Nanobody variants against thioredoxin

A tryptophan beside the active-site cysteines was the most distinctive residue of this site on the target, thioredoxin. All structures and binding changes here were predicted by computer, and none was measured at the bench.

Target sequence: MGKYLNATDQNFKSEILDSDKVALVDFWAAWCGPCVMLGPTIEELAADYEGKAVIAKVNVDENPNTAAQYGIRSIPTMLIFKNGEVVDQMVGAMPKNMIAEKIDAQLA

Starting nanobody: QLQLVESGGGLVQAGGSMRLSCAASGTIINYVMGWHRQAPGKQRELVAKIGSSSAYYDDSVKGRFTISRDNTKNTVYLQMNSLKVEDTAVYYCAAAPEYMLEFDYWGQGTQVTVSS

Predicted structure:
């Protein structure tokens, strides 16, 4: 089963920034209805991109340092990382195909 | 422009209970609502917040405090049980537009004093 990575203040550097793969990171919180509704989409992407890209979530209540580092002011917000740098941003919930297109753009 | 007015504060003995209310000047359905507190000489700190799905609590109040909301009355509550002297502070109601992480609207505060 495609499971997303739980990224935290403690593992973000090693799992996301130091990764040789493109990474999609979903910033979320449990009290955020749209974030919760986006969850199944993130799980599908984790399955689709297994071995191709890292699909991760960061809970902003539990990991405030990571959220602050990237200036996350609203959720859900998704960032795409490549070679340790943010290369794309999506603010708000989006359909799976739009998220996939942005990931694919970074894999080419 | 959302205005927030807190009430229900006062003096209570340690171990006691108190319920704070926050009346909003308009609909709160599209807002994350929260309670913060500020003790003398300390920074204001989050106590609890509640969105459309669930609530989040600071570890210092988990199991003792309950945040709730009544969207039909545009009111937010903080039920405080098992109060400790350390809970003494001015309590502020706050609101953020849905999806925002920082609170934009603040009440004037209500004093809660817990005596031993």
């Amino acid at each position: 089963m495609g499971k997303y990575l739980n990224a935290t203040d403690q593992n973000f550097k090693s799992e996301i920034l130091d990764s040789d793969k493109v990474a999609l990171v979903d910033f979320w919180a449990a009290w955020c209805g749209p974030c919760v509704m986006l969850g199944p989409t993130i799980e599908e992407l984790a399955a689709d991109y297994e071995g191709k890209a890292v699909i991760a979530k960061v809970n902003v209540d539990e990991n405030p340092n990571t959220a602050a580092q990237y200036g996350i002011r609203s959720i859900p917000t998704m960032l795409i990382f490549k070679n340790g740098e943010v290369v794309d941003q999506m603010v708000g919930a989006m359909p799976k195909n739009m998220i996939a297109e942005k990931i694919d753009a970074q894999l080419a | 422009q959302l205005q927030l007015v807190e009430s229900g504060g006062g003096l209570v003995q340690a171990g006691g209970s108190m319920r704070l209310s926050c009346a909003a000047s308009g609909t709160i359905i599209n807002y994350v609502m929260g309670w913060h507190r500020q003790a003398p000489g300390k920074q204001r700190e989050l106590v609890a917040k509640i969105g459309s799905s669930s609530a989040y609590y600071d570890d210092s109040v988990k199991g003792r405090f309950t945040i709730s909301r009544d969207n039909t009355k545009n009111t937010v509550y903080l039920q405080m049980n098992s109060l400790k002297v350390e809970d003494t502070a001015v309590y502020y109601c706050a609101a953020a537009p849905e999806y925002m992480l920082e609170f934009d609207y603040w009440g004037q505060g209500t004093q809660v004093t817990v005596s031993s």

Numbering ran sequentially along each chain, following no antibody scheme. In the starting model, the first working design, the target's Trp31 met all three binding loops: Val32 in CDR1, Lys49, Ser52 and Ser53 in CDR2, and Leu101 in CDR3. The binder's Lys49 and Glu102 formed salt bridges with the target's Asp61 and Arg73, respectively.

Mutant 1. The change was serine 53 to alanine, where the serine had rested against the target's Trp31. Within the binder, this increased predicted affinity, and the mutant became the working design. Ala53 kept the packing, both it and Ser54 gained hydrogen bonds to Trp31's backbone, and the binder's Tyr99 reached the target's Cys32. A small nonpolar side chain probably seated the loop better.

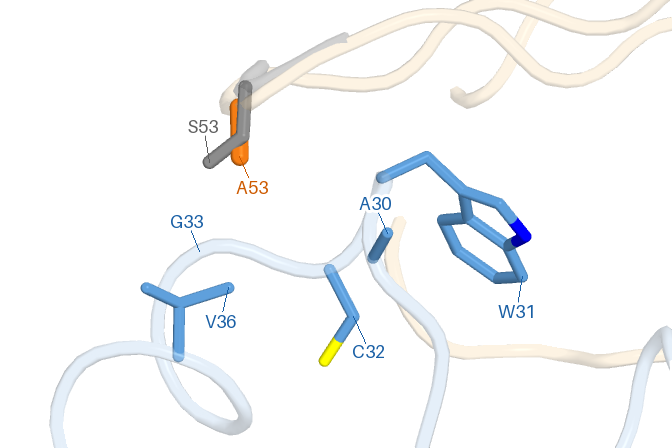
Serine 53 (gray) to alanine (orange), with target residues including Ala30, Trp31 and Cys32 in blue. Throughout, dashed lines are the polar contacts of just the one model drawn; the text goes by what most predictions agree on, which may be fewer bonds.

Mutant 2. Valine 32 to isoleucine and alanine 53 to isoleucine enlarged two residues touching the target's Trp31. This variant was predicted to bind far worse. No reliable bound arrangement emerged, and either change could have crowded the tryptophan.

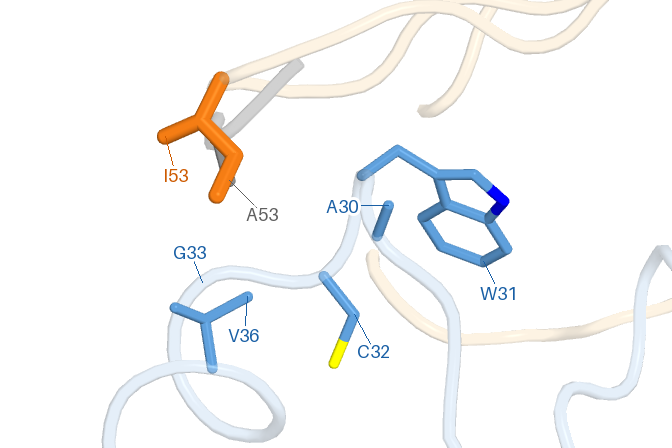
Alanine 53 to isoleucine, near target Trp31 and Val36.

Mutant 3. Alanine 53 to tyrosine, beside the target's Trp31, accompanied tyrosine 99 to phenylalanine in CDR3. Tyr99 had lain against the target's Cys32, Pro34 and Ile75, sharing a backbone hydrogen bond with the last. The modelled association was far weaker than in the working design. The binder's placement was uncertain; a ring at 53 may have been too bulky, but neither change was tested alone.

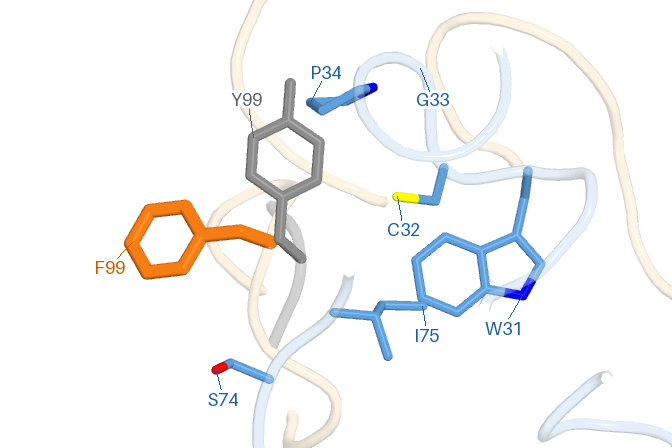
Tyrosine 99 to phenylalanine, near target Cys32, Pro34 and Ile75.

Mutant 4. Serine 52 to leucine came with leucine 101 to asparagine. Ser52 had bonded to the target's Trp31 backbone, while Leu101 had nestled among the target's Trp31, Val60, Ile72, Arg73 and Ile75. Predicted affinity fell steeply relative to the working design. No dependable structure resulted, though a polar amide would plausibly suit that greasy pocket poorly.

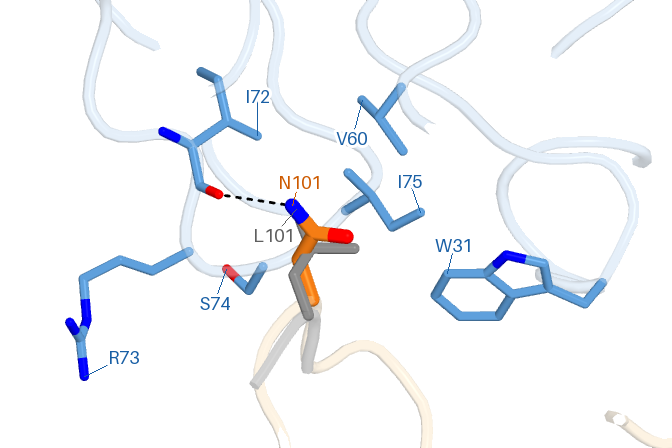
Leucine 101 to asparagine, among target Val60, Ile72 and Ile75.

Mutant 5. Glycine 51 to phenylalanine added a ring where CDR2 had only grazed the target's Trp31. With it, the binder was expected to grip far worse. The complex could not be modelled confidently. Perhaps the loop lacked room there, or needed glycine's flexibility.

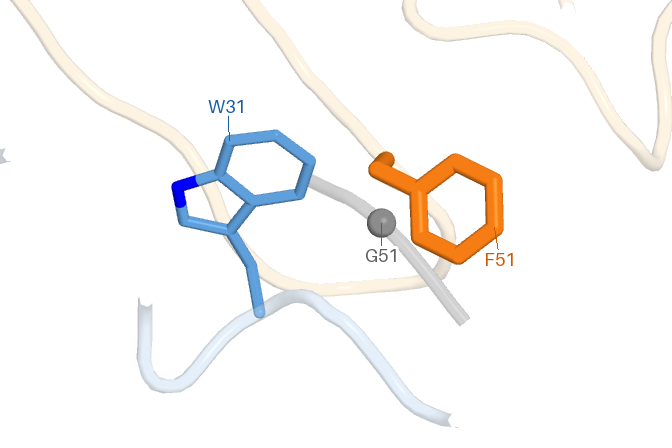
Glycine 51 to phenylalanine, beside target Trp31.

Mutant 6. Valine 32 to tyrosine replaced CDR1's contact with the target's Trp31. The complex was predicted to hold far less tightly than the working design's. Tyr32 still met Trp31, and the binder's Glu98 and Leu101 gained contacts with the target's Gly33 and Ser74, but Tyr99 left the target's Cys32 and Pro34. The large ring may have displaced CDR3.

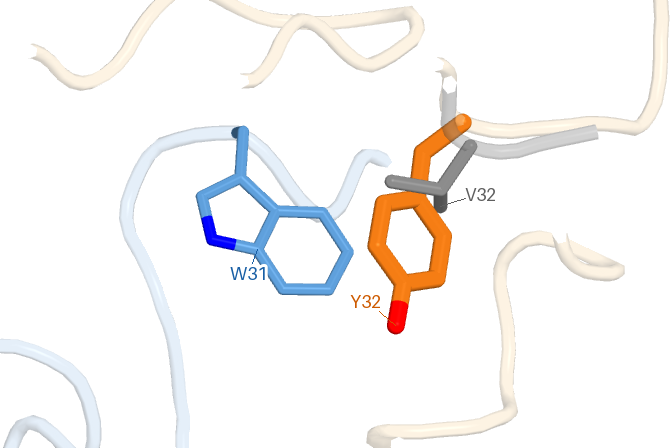
Valine 32 to tyrosine, beside target Trp31.

Mutant 7. Alanine 55 to threonine, at the fringe of the target's Trp31, was paired with leucine 101 to phenylalanine in the hydrophobic pocket. Together they greatly decreased the binder's predicted affinity. Without a trustworthy structure, contacts could not apportion the loss.

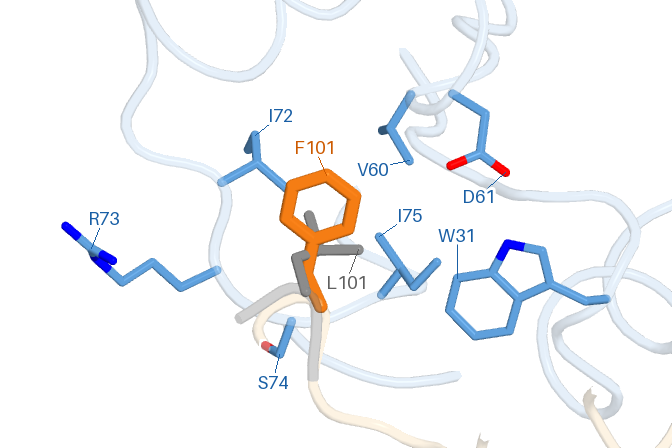
Leucine 101 to phenylalanine, near target Trp31, Val60 and Asp61.

Mutant 8. Leucine 101 to phenylalanine was made alone, replacing the residue that filled the pocket and bonded to the target's Arg73 backbone. The variant was predicted to bind far worse. It found no convincing position on the target. This change thus sufficed for a large loss, suggesting that the pocket selected for shape as well as greasiness.

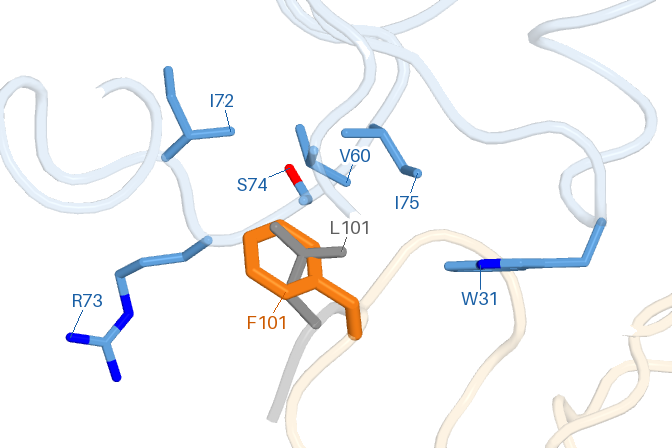
Leucine 101 to phenylalanine, near target Ile72, Arg73 and Ile75.

Mutant 9. Serine 54 to proline joined leucine 101 to tyrosine, again in the pocket. Ser54 had hydrogen-bonded to the target's backbone at Ala30 and Trp31. The computed association was far weaker than in the working design. Its geometry remained doubtful, but proline could not donate hydrogen bonds, and tyrosine probably fitted no better than phenylalanine.

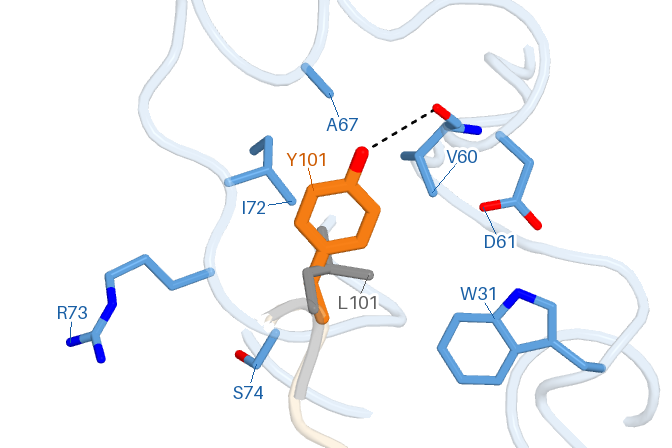
Leucine 101 to tyrosine, near target Trp31, Val60 and Ile72.

Mutant 10. Tyrosine 56 to glutamate replaced a CDR2 ring that had leaned on the target's Asp61. Predicted affinity fell relative to the working design. Glu56 touched the target's Trp31 instead, possibly repelled by the aspartate's like charge.

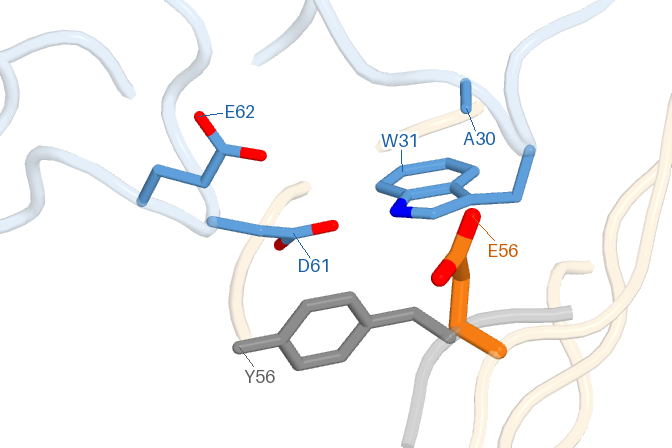
Tyrosine 56 to glutamate, near target Trp31, Asp61 and Glu62.

Mutant 11. Tyrosine 99 to leucine removed the ring lying against the target's Cys32, Pro34 and Ile75. With leucine, the binder was expected to grip about the same, and the change was not kept. Leu99 retained only the backbone hydrogen bond to Ile75, suggesting that the ring's packing brought little net benefit.

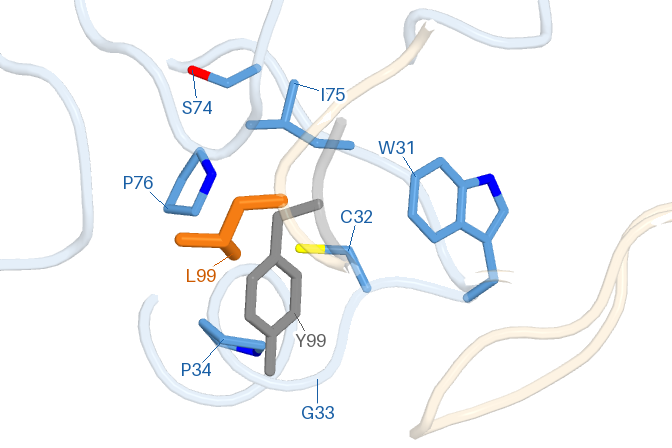
Tyrosine 99 to leucine, near target Cys32, Pro34 and Ile75.

Mutant 12. Valine 32 to leucine came with methionine 100 to glutamine in CDR3. Val32 had pressed against the target's Trp31, whereas Met100 had merely brushed its Trp31, Arg73 and Ser74. The complex was predicted to hold more tightly, and both changes entered the working design. Leu32 kept its contact, the binder's Tyr99 now reached Trp31 too, and Gln100 stayed peripheral. Leucine may have fitted the tryptophan better, although neither change was isolated.

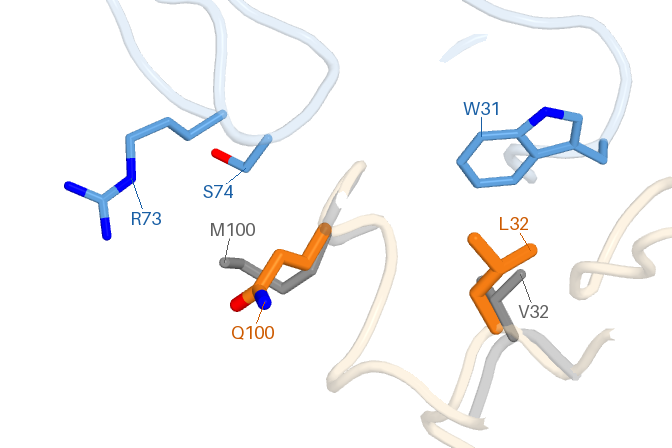
Valine 32 to leucine and methionine 100 to glutamine, near target Trp31, Arg73 and Ser74.

Mutant 13. Tyrosine 99 to glycine removed a side chain touching the target's Trp31, Cys32, Pro34 and Ile75. The change increased the binder's predicted affinity and was carried forward. The backbone bond to Ile75 survived, and the binder's Glu98 gained a hydrogen bond to the target's Gly33 backbone. Glycine probably let CDR3 settle more comfortably.

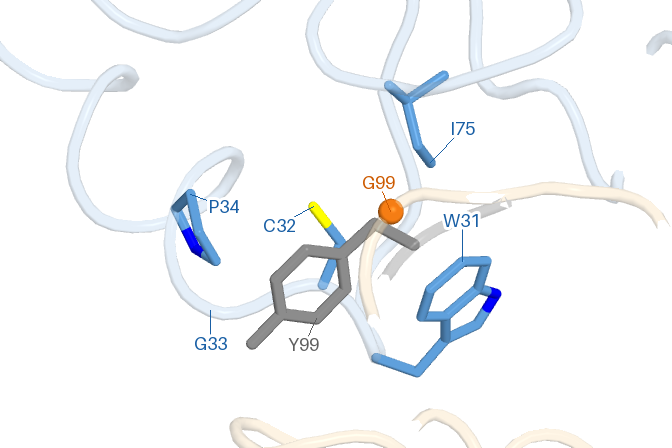
Tyrosine 99 to glycine, near target Gly33, Pro34 and Ile75.

Mutant 14. Glycine 99 to isoleucine added a branched side chain where the backbone had bonded to the target's Ile75. This variant was predicted to bind worse. The bond persisted, so the cost may have lain in restricting the loop.

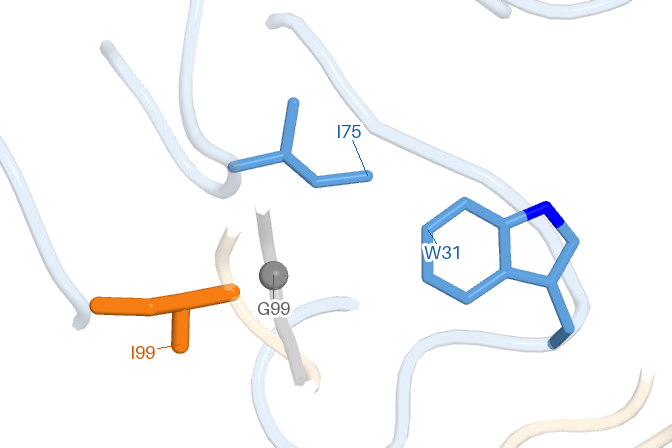
Glycine 99 to isoleucine, near target Trp31 and Ile75.

Mutant 15. Glycine 99 to aspartate put a charge at that same contact with the target's Ile75. The modelled association was far weaker than in the working design. The backbone bond again remained; holding a carboxylate near nonpolar surface may have compounded the loss of flexibility.

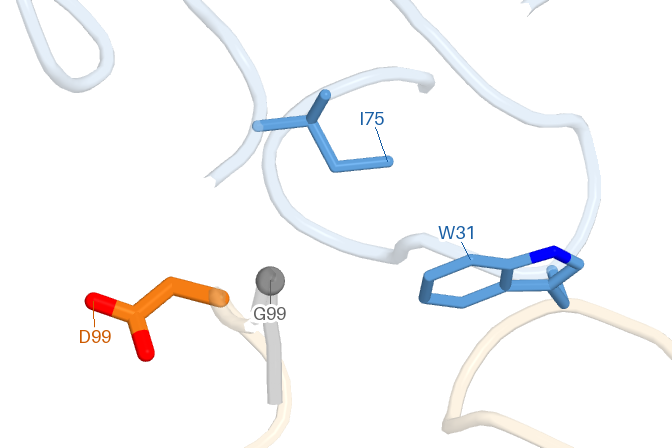
Glycine 99 to aspartate, near target Trp31 and Ile75.

Mutant 16. Leucine 32 to isoleucine, against the target's Trp31, accompanied serine 54 to lysine, where serine had bonded to the target's Ala30 and Trp31. Predicted affinity fell relative to the working design. Ile32 still touched Trp31, while Lys54 lay against Ala30 and bonded to its backbone but lost the bond to Trp31. That loss, or isoleucine's different branching, could have been responsible.

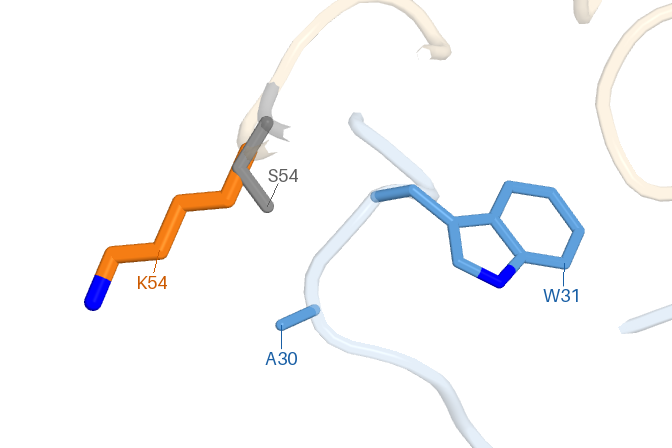
Serine 54 to lysine, near target Ala30 and Trp31.

Mutant 17. Glycine 99 to alanine added just a methyl group beside the backbone bond to the target's Ile75. With it, the binder was expected to grip worse. The unchanged bond offered no explanation, which again pointed toward glycine's backbone freedom.

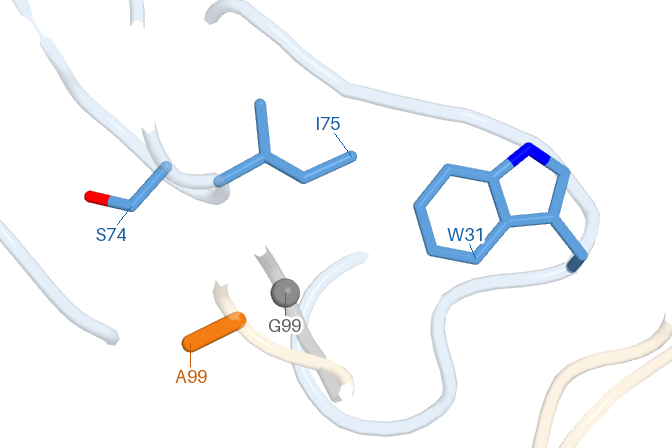
Glycine 99 to alanine, near target Trp31, Ser74 and Ile75.

Mutant 18. Glutamine 100 to aspartate altered a residue that had only skimmed the target's Trp31, Arg73 and Ser74. The complex was predicted to hold about as tightly as before, and glutamine stayed. Asp100 remained equally marginal and formed no salt bridge with Arg73, probably explaining the indifference.

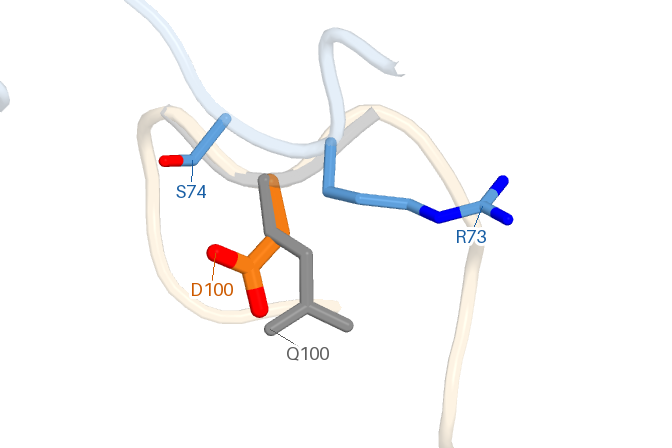
Glutamine 100 to aspartate, near target Arg73 and Ser74.

The best design overall was mutant 13, which carried Leu32, Ala53, Gly99 and Gln100 and was predicted to bind far better than the start.

Final sequence: QLQLVESGGGLVQAGGSMRLSCAASGTIINYLMGWHRQAPGKQRELVAKIGSASAYYDDSVKGRFTISRDNTKNTVYLQMNSLKVEDTAVYYCAAAPEGQLEFDYWGQGTQVTVSS

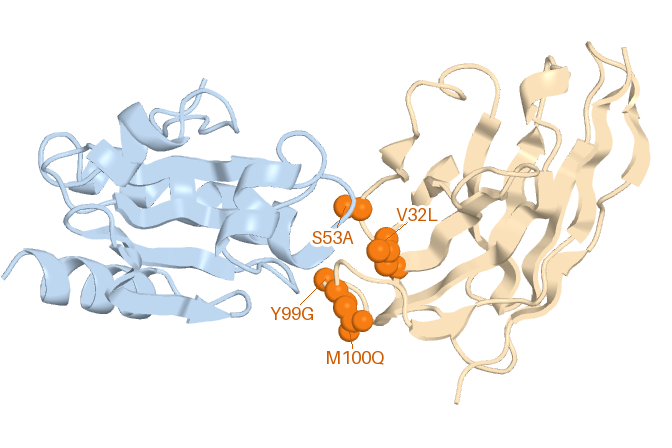
The final complex, with the target pale blue, the binder pale orange and side chains differing from the start as orange spheres.

The predictions favored a binder that enclosed the target's Trp31 with modest nonpolar side chains, leucine at 32 and alanine at 53, and filled the neighboring pocket with Leu101. They favored keeping the binder's Lys49 and Tyr56 against the target's Asp61, along with hydrogen bonds from binder positions 52 to 54, 98, 99 and 101 to the target's backbone. Glycine did best at 99, while 100 accepted either glutamine or aspartate. Single changes argued against aromatic rings at 32, 51 and 101 and negative charges at 56 and 99. Paired changes warned, less certainly, against bulk at 52 or 53, replacing Ser54, and a polar residue at 101.